Interviewer: The target is a YolD-like family protein: MAIRDRGKIKWAAAYLQPEQAKMQRDLWLDTERIRKPIIDEHQAEEFDLRIIYSMEYNHSVKLTVWDDGFIHDINGRVHYVDPITHKLHIEVKPGEFERVAFDSVVGVKVVD

The starting binder is a nanobody: QVQLVESGGALVQPGGSLRLSCAASGFTGLFALSRWYRQAPGKEREWVAGITFIRGLTSYEDSVKGRFTISRDDARNTVYLQMNSLKPEDTAVYYCAKVANEGPDEKYIYWGQGTQVTVSS

This is the structural model for those sequences.
Amino acid sequence: MAIRDRGKIKWAAAYLQPEQAKMQRDLWLDTERIRKPIIDEHQAEEFDLRIIYSMEYNHSVKLTVWDDGFIHDINGRVHYVDPITHKLHIEVKPGEFERVAFDSVVGVKVVD
Amino acid sequence: QVQLVESGGALVQPGGSLRLSCAASGFTGLFALSRWYRQAPGKEREWVAGITFIRGLTSYEDSVKGRFTISRDDARNTVYLQMNSLKPEDTAVYYCAKVANEGPDEKYIYWGQGTQVTVSS
Repeated sequence: MAIRDRGKIKWAAAYLQPEQAKMQRDLWLDTERIRKPIIDEHQAEEFDLRIIYSMEYNHSVKLTVWDDGFIHDINGRVHYVDPITHKLHIEVKPGEFERVAFDSVVGVKVVD
Repeated sequence: QVQLVESGGALVQPGGSLRLSCAASGFTGLFALSRWYRQAPGKEREWVAGITFIRGLTSYEDSVKGRFTISRDDARNTVYLQMNSLKPEDTAVYYCAKVANEGPDEKYIYWGQGTQVTVSS
């Protein structure tokens, strides 16, 4: 989870006791959470096309992933599409894999 | 070379059921999308149903919603169309289609030869 650094947060923390400052930061993070994006049929088709293409031609992908209210990127090669766990297995570094739930993917870009 | 083979078409009475199958051969990769189309005599080919490979999101043409169900069997590389409560207006040649990328922005649609479904009153 990435923490945004906004001037308001720094400004508030400068005037609060340590435990109140932590609570203010936690509340700020909660306000930055977004709802899980809804992926319609056309977007799902485009994502699948890009993932399958990348696997066929051994390209890397940049996956945009929603996780507990926040968006982040995972870059790597799609190694395996697991139909039992409903997760993508992404090789992010040689021999290092991350598992990404199908429904968490909200963007796909093929990277040469 | 890629070949798609539909099967399961038959003559049935109104209210009957059929299960169509579409099996792919000659392709070593995966298809991102599978779709069913149909073409009645004298009409244009029309989309009926679709399913995405990874997410498995299904969609249907309005006139078949609730009666037709698209599904797949990954182990057999086969896509199905379960057709229930069949009506005479469902009479058509049903085509399987599968979509793949041939380049970054280049889509290609593979078509089967079709299977005849006839619903006789």

Where do they meet?

Designer: Mostly along a target helix, where acidic E41, E45 and D48 lie beside A44, L49, I52 and Y53. The binder's CDR1 and CDR3 loops rest on this helix, while CDR2 also reaches target V81, F102 and V105. Numbering is sequential along each chain, with no antibody scheme. The structures and binding effects, however plausible, are computed and not measured.

Interviewer: Give me a call on L30->I/I54->L: keep, cut, or indifferent?

Designer: Keep; predicted binding improves, and this becomes the parent sequence, the base for further swaps. In CDR1, residue 30 moves from target I52 to M55. In CDR2, residue 54 retains its backbone hydrogen bond to target D48 and its contact with F102, but leaves I51 and V81. These contacts don't explain the gain, and neither swap can be credited alone.

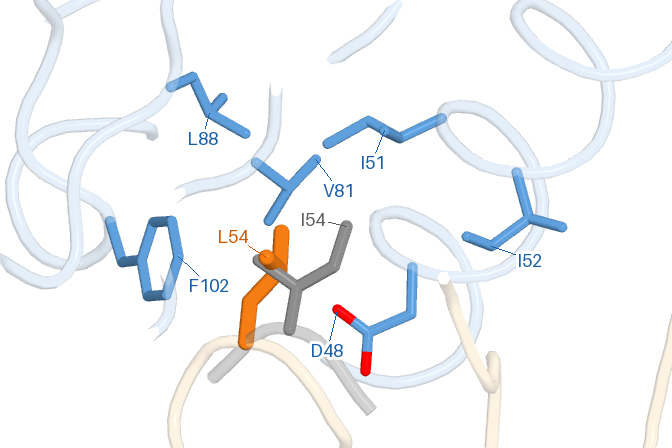
I54->L near target D48, V81 and F102, with the old side chain gray, the new one orange and target residues blue. Each close-up shows one of several predicted models, with close polar atoms joined by dashes; some don't hold up in repeat predictions, and the text doesn't count them.

Interviewer: Could N101->P weaken the interaction?

Designer: Unlikely; it is predicted to strengthen it, and is carried forward. In CDR3, asparagine lies against target L49 and Y53, and proline adds I52. Its nonpolar ring probably suits this hydrophobic patch, although binder K107 loses its salt bridge to target E46.

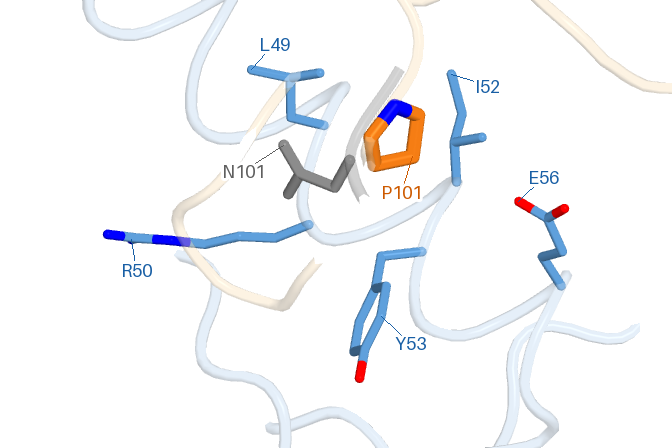
N101->P beside target L49, I52 and Y53.

Interviewer: Relative to the parent sequence, is T52->S/G103->I tighter or looser?

Designer: Far looser in the prediction, so both swaps are dropped. CDR2's T52 sits against target A44, whereas serine only grazes D48. CDR3's residue 103 hardly reaches target Y53 either way, and binder F53 loses target V81. Either swap could be responsible.

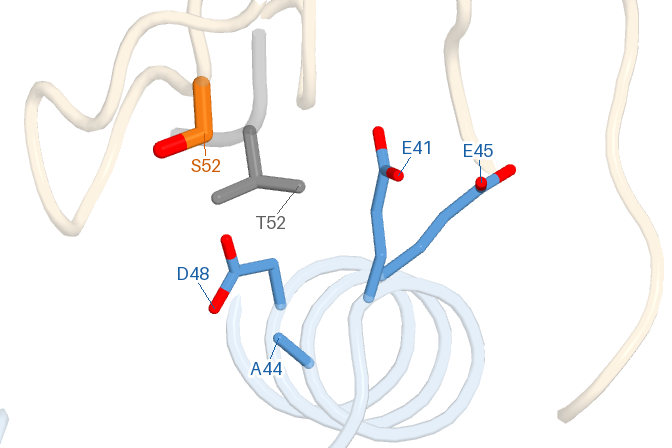
T52->S near target A44, E45 and D48.

Interviewer: Which direction does binding move with T52->G?

Designer: Downward, as modelled, so threonine stays. Glycine also trades target A44 for a glancing contact with D48, and binder L54 no longer nestles against that aspartate. Threonine's methyl group, absent from both replacements, may help seat CDR2 on the helix.

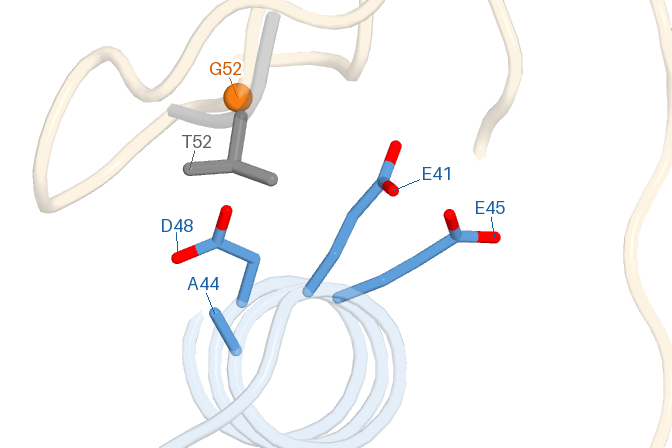
T52->G near target A44, E45 and D48.

Interviewer: Your call on P101->A: keep, cut, or indifferent?

Designer: Cut; computed binding worsens. Alanine holds target Y53 but gives up L49 and I52, and binder R55 rearranges its polar contacts. With asparagine also behind, the proline ring seems to cover this patch best, and may stiffen the loop.

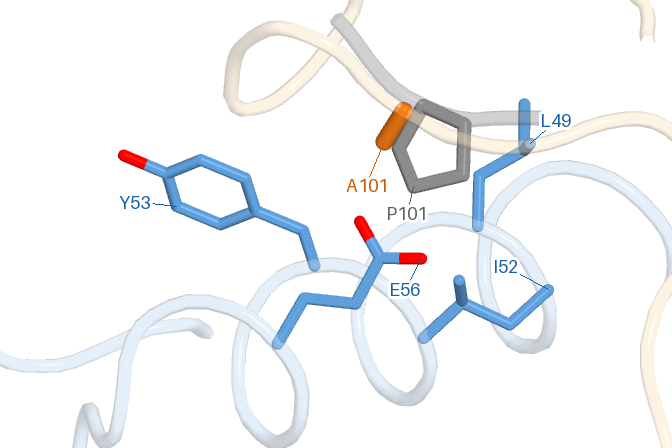
P101->A beside target L49, I52 and Y53.

Interviewer: Could L57->R weaken the interaction?

Designer: Yes, it is expected to, so leucine remains. This CDR2 leucine skims target I39, D40, E41 and A44, while arginine finds no lasting partner despite the nearby acids. Binder F53 also loses its backbone hydrogen bond to target D48, suggesting an unsettled loop.

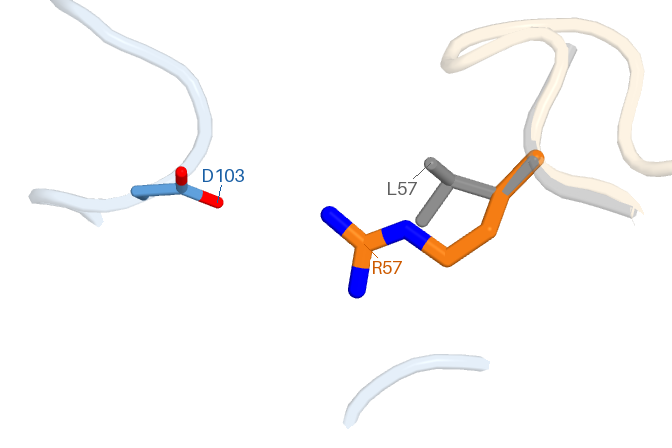
L57->R with target D103, the old binder laid onto the new pose.

Interviewer: Is the L33->A variant tighter or looser?

Designer: Tighter, by prediction, and it becomes the parent sequence. This CDR1 position touches target E45 with either side chain. Binder T52 now reaches E45 too, although binder R55 loses its salt bridge to target D103. Less bulk may let the neighbouring loop settle against the helix.

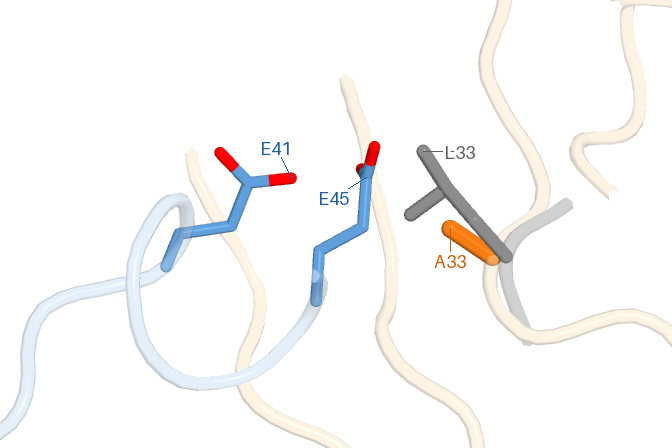
L33->A next to target E41 and E45.

Interviewer: Which way does binding move with S59->K?

Designer: Nowhere; the prediction stays about flat, and serine is retained. Both side chains lean on target E41 from CDR2. Lysine forms no salt bridge there, so a nearby opposite charge is no guarantee of a gain.

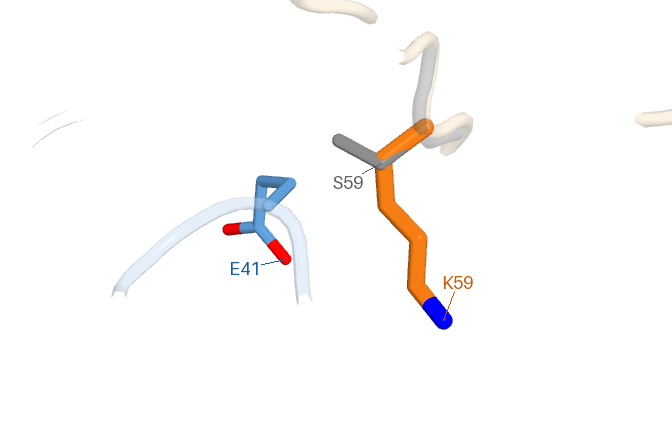
S59->K next to target E41.

Interviewer: What about L57->R now that A33 is in place: keep, cut, or indifferent?

Designer: Cut; predicted binding worsens again. Here arginine preserves leucine's contacts with target D40 and E41 and hydrogen-bonds to the I39 backbone. But binder R55 loses target I39, and binder L54 loses target V81. The cost to its neighbours may outweigh the new bond.

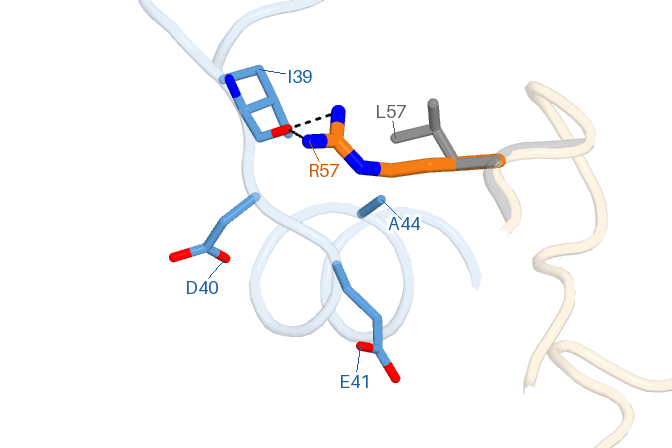
L57->R among target I39, D40, E41 and A44.

Interviewer: Could A100->V weaken the interaction?

Designer: Unlikely; modelled binding stays similar, so the parent sequence stands. Either CDR3 residue merely brushes target L49, so the added bulk seems to buy nothing. Binder F53 and L54 shed some packing without evident cost.

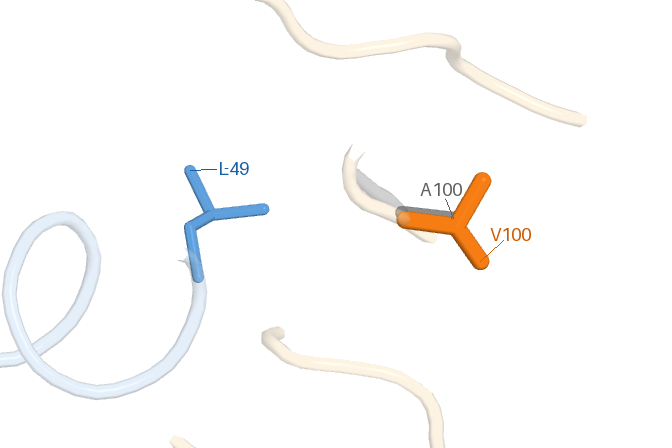
A100->V near target L49.

Interviewer: Is K107->R tighter or looser than the parent sequence?

Designer: Neither; predicted affinity roughly matches, and lysine stays. From CDR3, it already pairs with target E45 and lies along L49. Arginine does both and adds a salt bridge to E46, perhaps worth little because water competes for those charges.

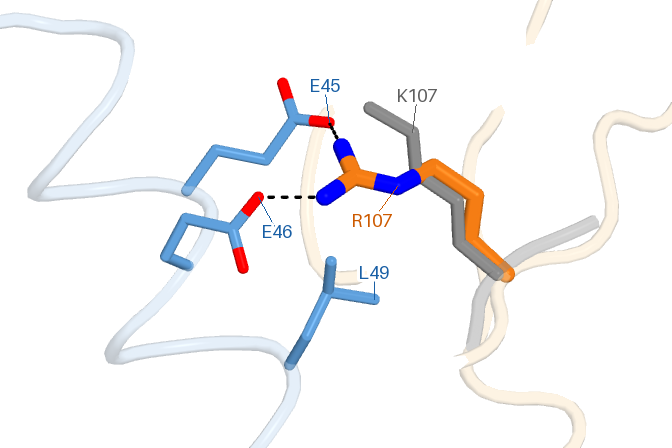
K107->R beside target E45, E46 and L49.

Interviewer: Which direction does L57->M take binding?

Designer: It stays about level in the model, so the swap isn't adopted. Methionine rests on target D40 and E41 just as leucine does. Set against arginine, this suggests a preference for an uncharged side chain, even beside acids.

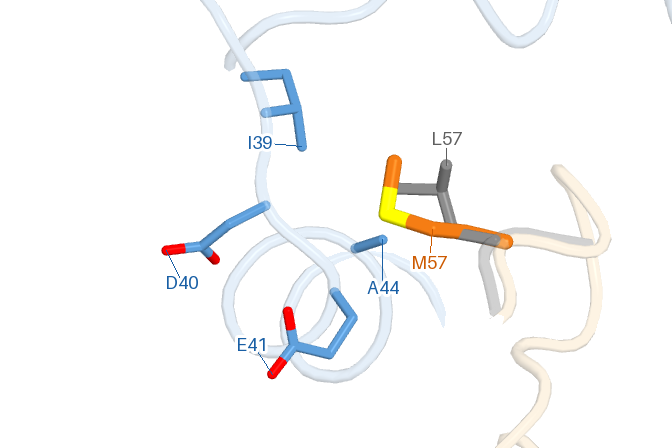
L57->M among target I39, D40, E41 and A44.

Interviewer: Give me a call on R55->F.

Designer: Cut; predicted binding is far worse. This CDR2 arginine contacts target I39 and F102 and hydrogen-bonds to the backbone of F102 and V105. Phenylalanine fits against target A44, F47, F102 and V105, but cannot donate those bonds. Hydrophobic contact apparently doesn't replace them.

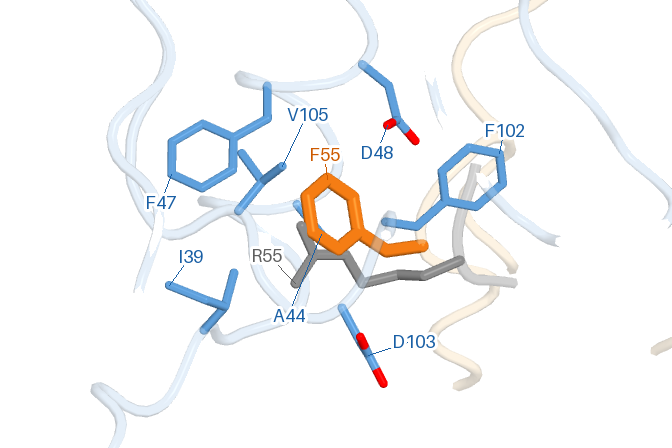
R55->F among target I39, F47, F102 and V105.

Interviewer: Could P104->Y weaken the interaction?

Designer: Yes, the model has it weaker, so proline stays. Both residues meet target Y53 from CDR3, but with tyrosine the binder shifts. Despite new contacts elsewhere, binder I30 leaves target I52, which it touches in the parent sequence, and binder A32 leaves target L49. Proline may maintain a loop shape that suits the original seating.

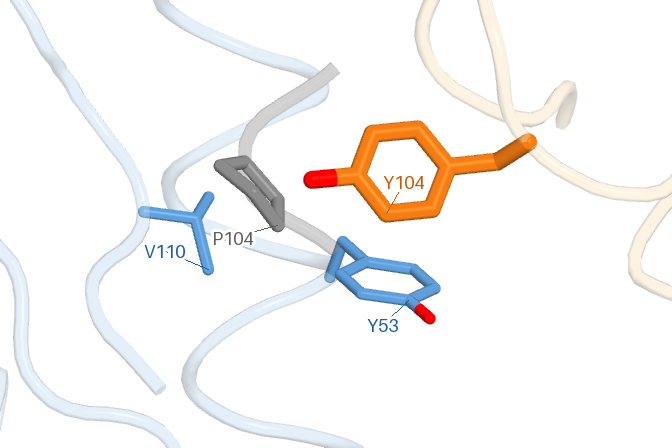
P104->Y near target Y53 and V110, the old binder laid onto the new pose.

Interviewer: Does L54->F make a tighter or a looser binder?

Designer: Neither; computed affinity is about the same, and leucine is retained. Phenylalanine keeps the backbone bond to target D48 and the contacts with V81, L88 and F102. It adds I51 and I52, but binder F53 loses target I52, so the changes may cancel.

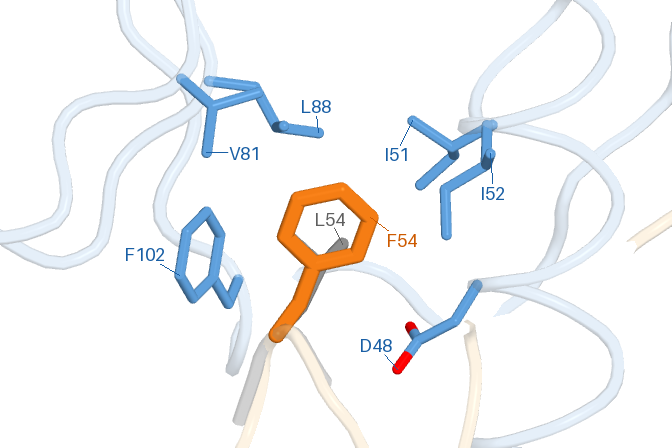
L54->F among target D48, I51, I52, V81, L88 and F102.

Interviewer: Which direction does binding move with A32->R?

Designer: Sharply downward in the prediction, so alanine stays. It tucks against target D48 and L49 from CDR1, while arginine makes no stable contact. Binder A33, F53 and L54 all lose packing, which suggests there is too little room for a long, charged side chain.

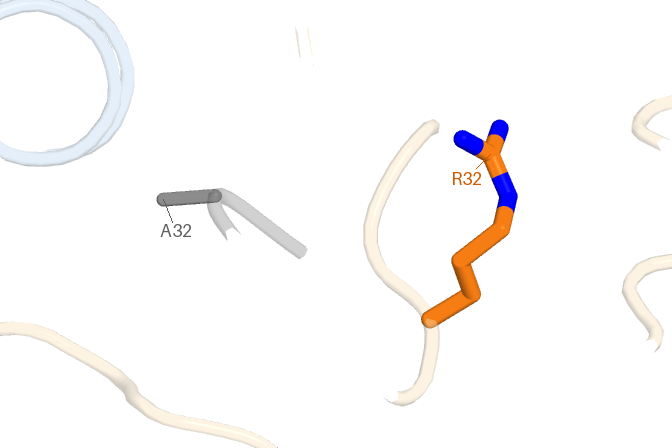
A32->R with the old binder laid onto the new pose and no target residue close enough to draw.

Interviewer: Which design comes out best overall?

Designer: The one carrying L30->I/L33->A/I54->L/N101->P. It is predicted to bind far better than the start, with a confidently modelled interface: QVQLVESGGALVQPGGSLRLSCAASGFTGIFAASRWYRQAPGKEREWVAGITFLRGLTSYEDSVKGRFTISRDDARNTVYLQMNSLKPEDTAVYYCAKVAPEGPDEKYIYWGQGTQVTVSS

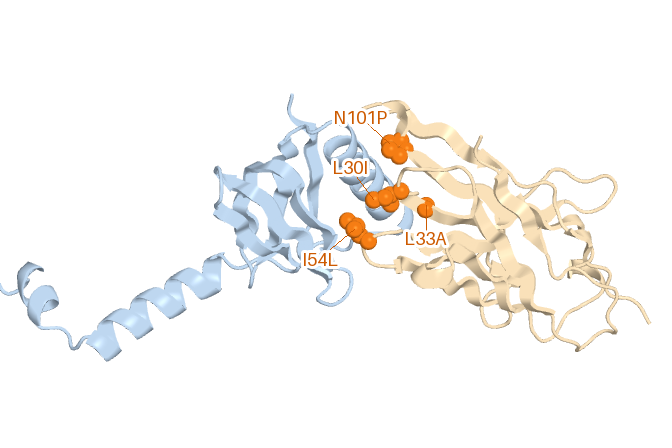
The whole final complex, target pale blue and binder pale orange, with side chains that differ from the start as orange spheres.

Interviewer: So what does this target want from a binder?

Designer: The predictions favor a well-anchored CDR2. That means arginine at 55 to bond with the target backbone at F102 and V105, threonine at 52 against the helix, and the backbone of binder 53 and 54 bonded to target D48. Leucine or phenylalanine at 54 covers target V81, L88 and F102, and leucine or methionine serves at 57.

In CDR1 they favor small side chains, with alanine at 32 and 33. In CDR3 they favor proline at 101, over target L49, I52 and Y53, and at 104, against Y53. Binder R35 and K107 supply salt bridges to target E45.

They argue against adding positive charge simply because the helix is acidic: lysine at 59 brings no predicted gain, and arginine at 32 or 57 does harm. They also disfavor trading the hydrogen bonds of binder R55, or the compact ring of P104, for aromatic bulk.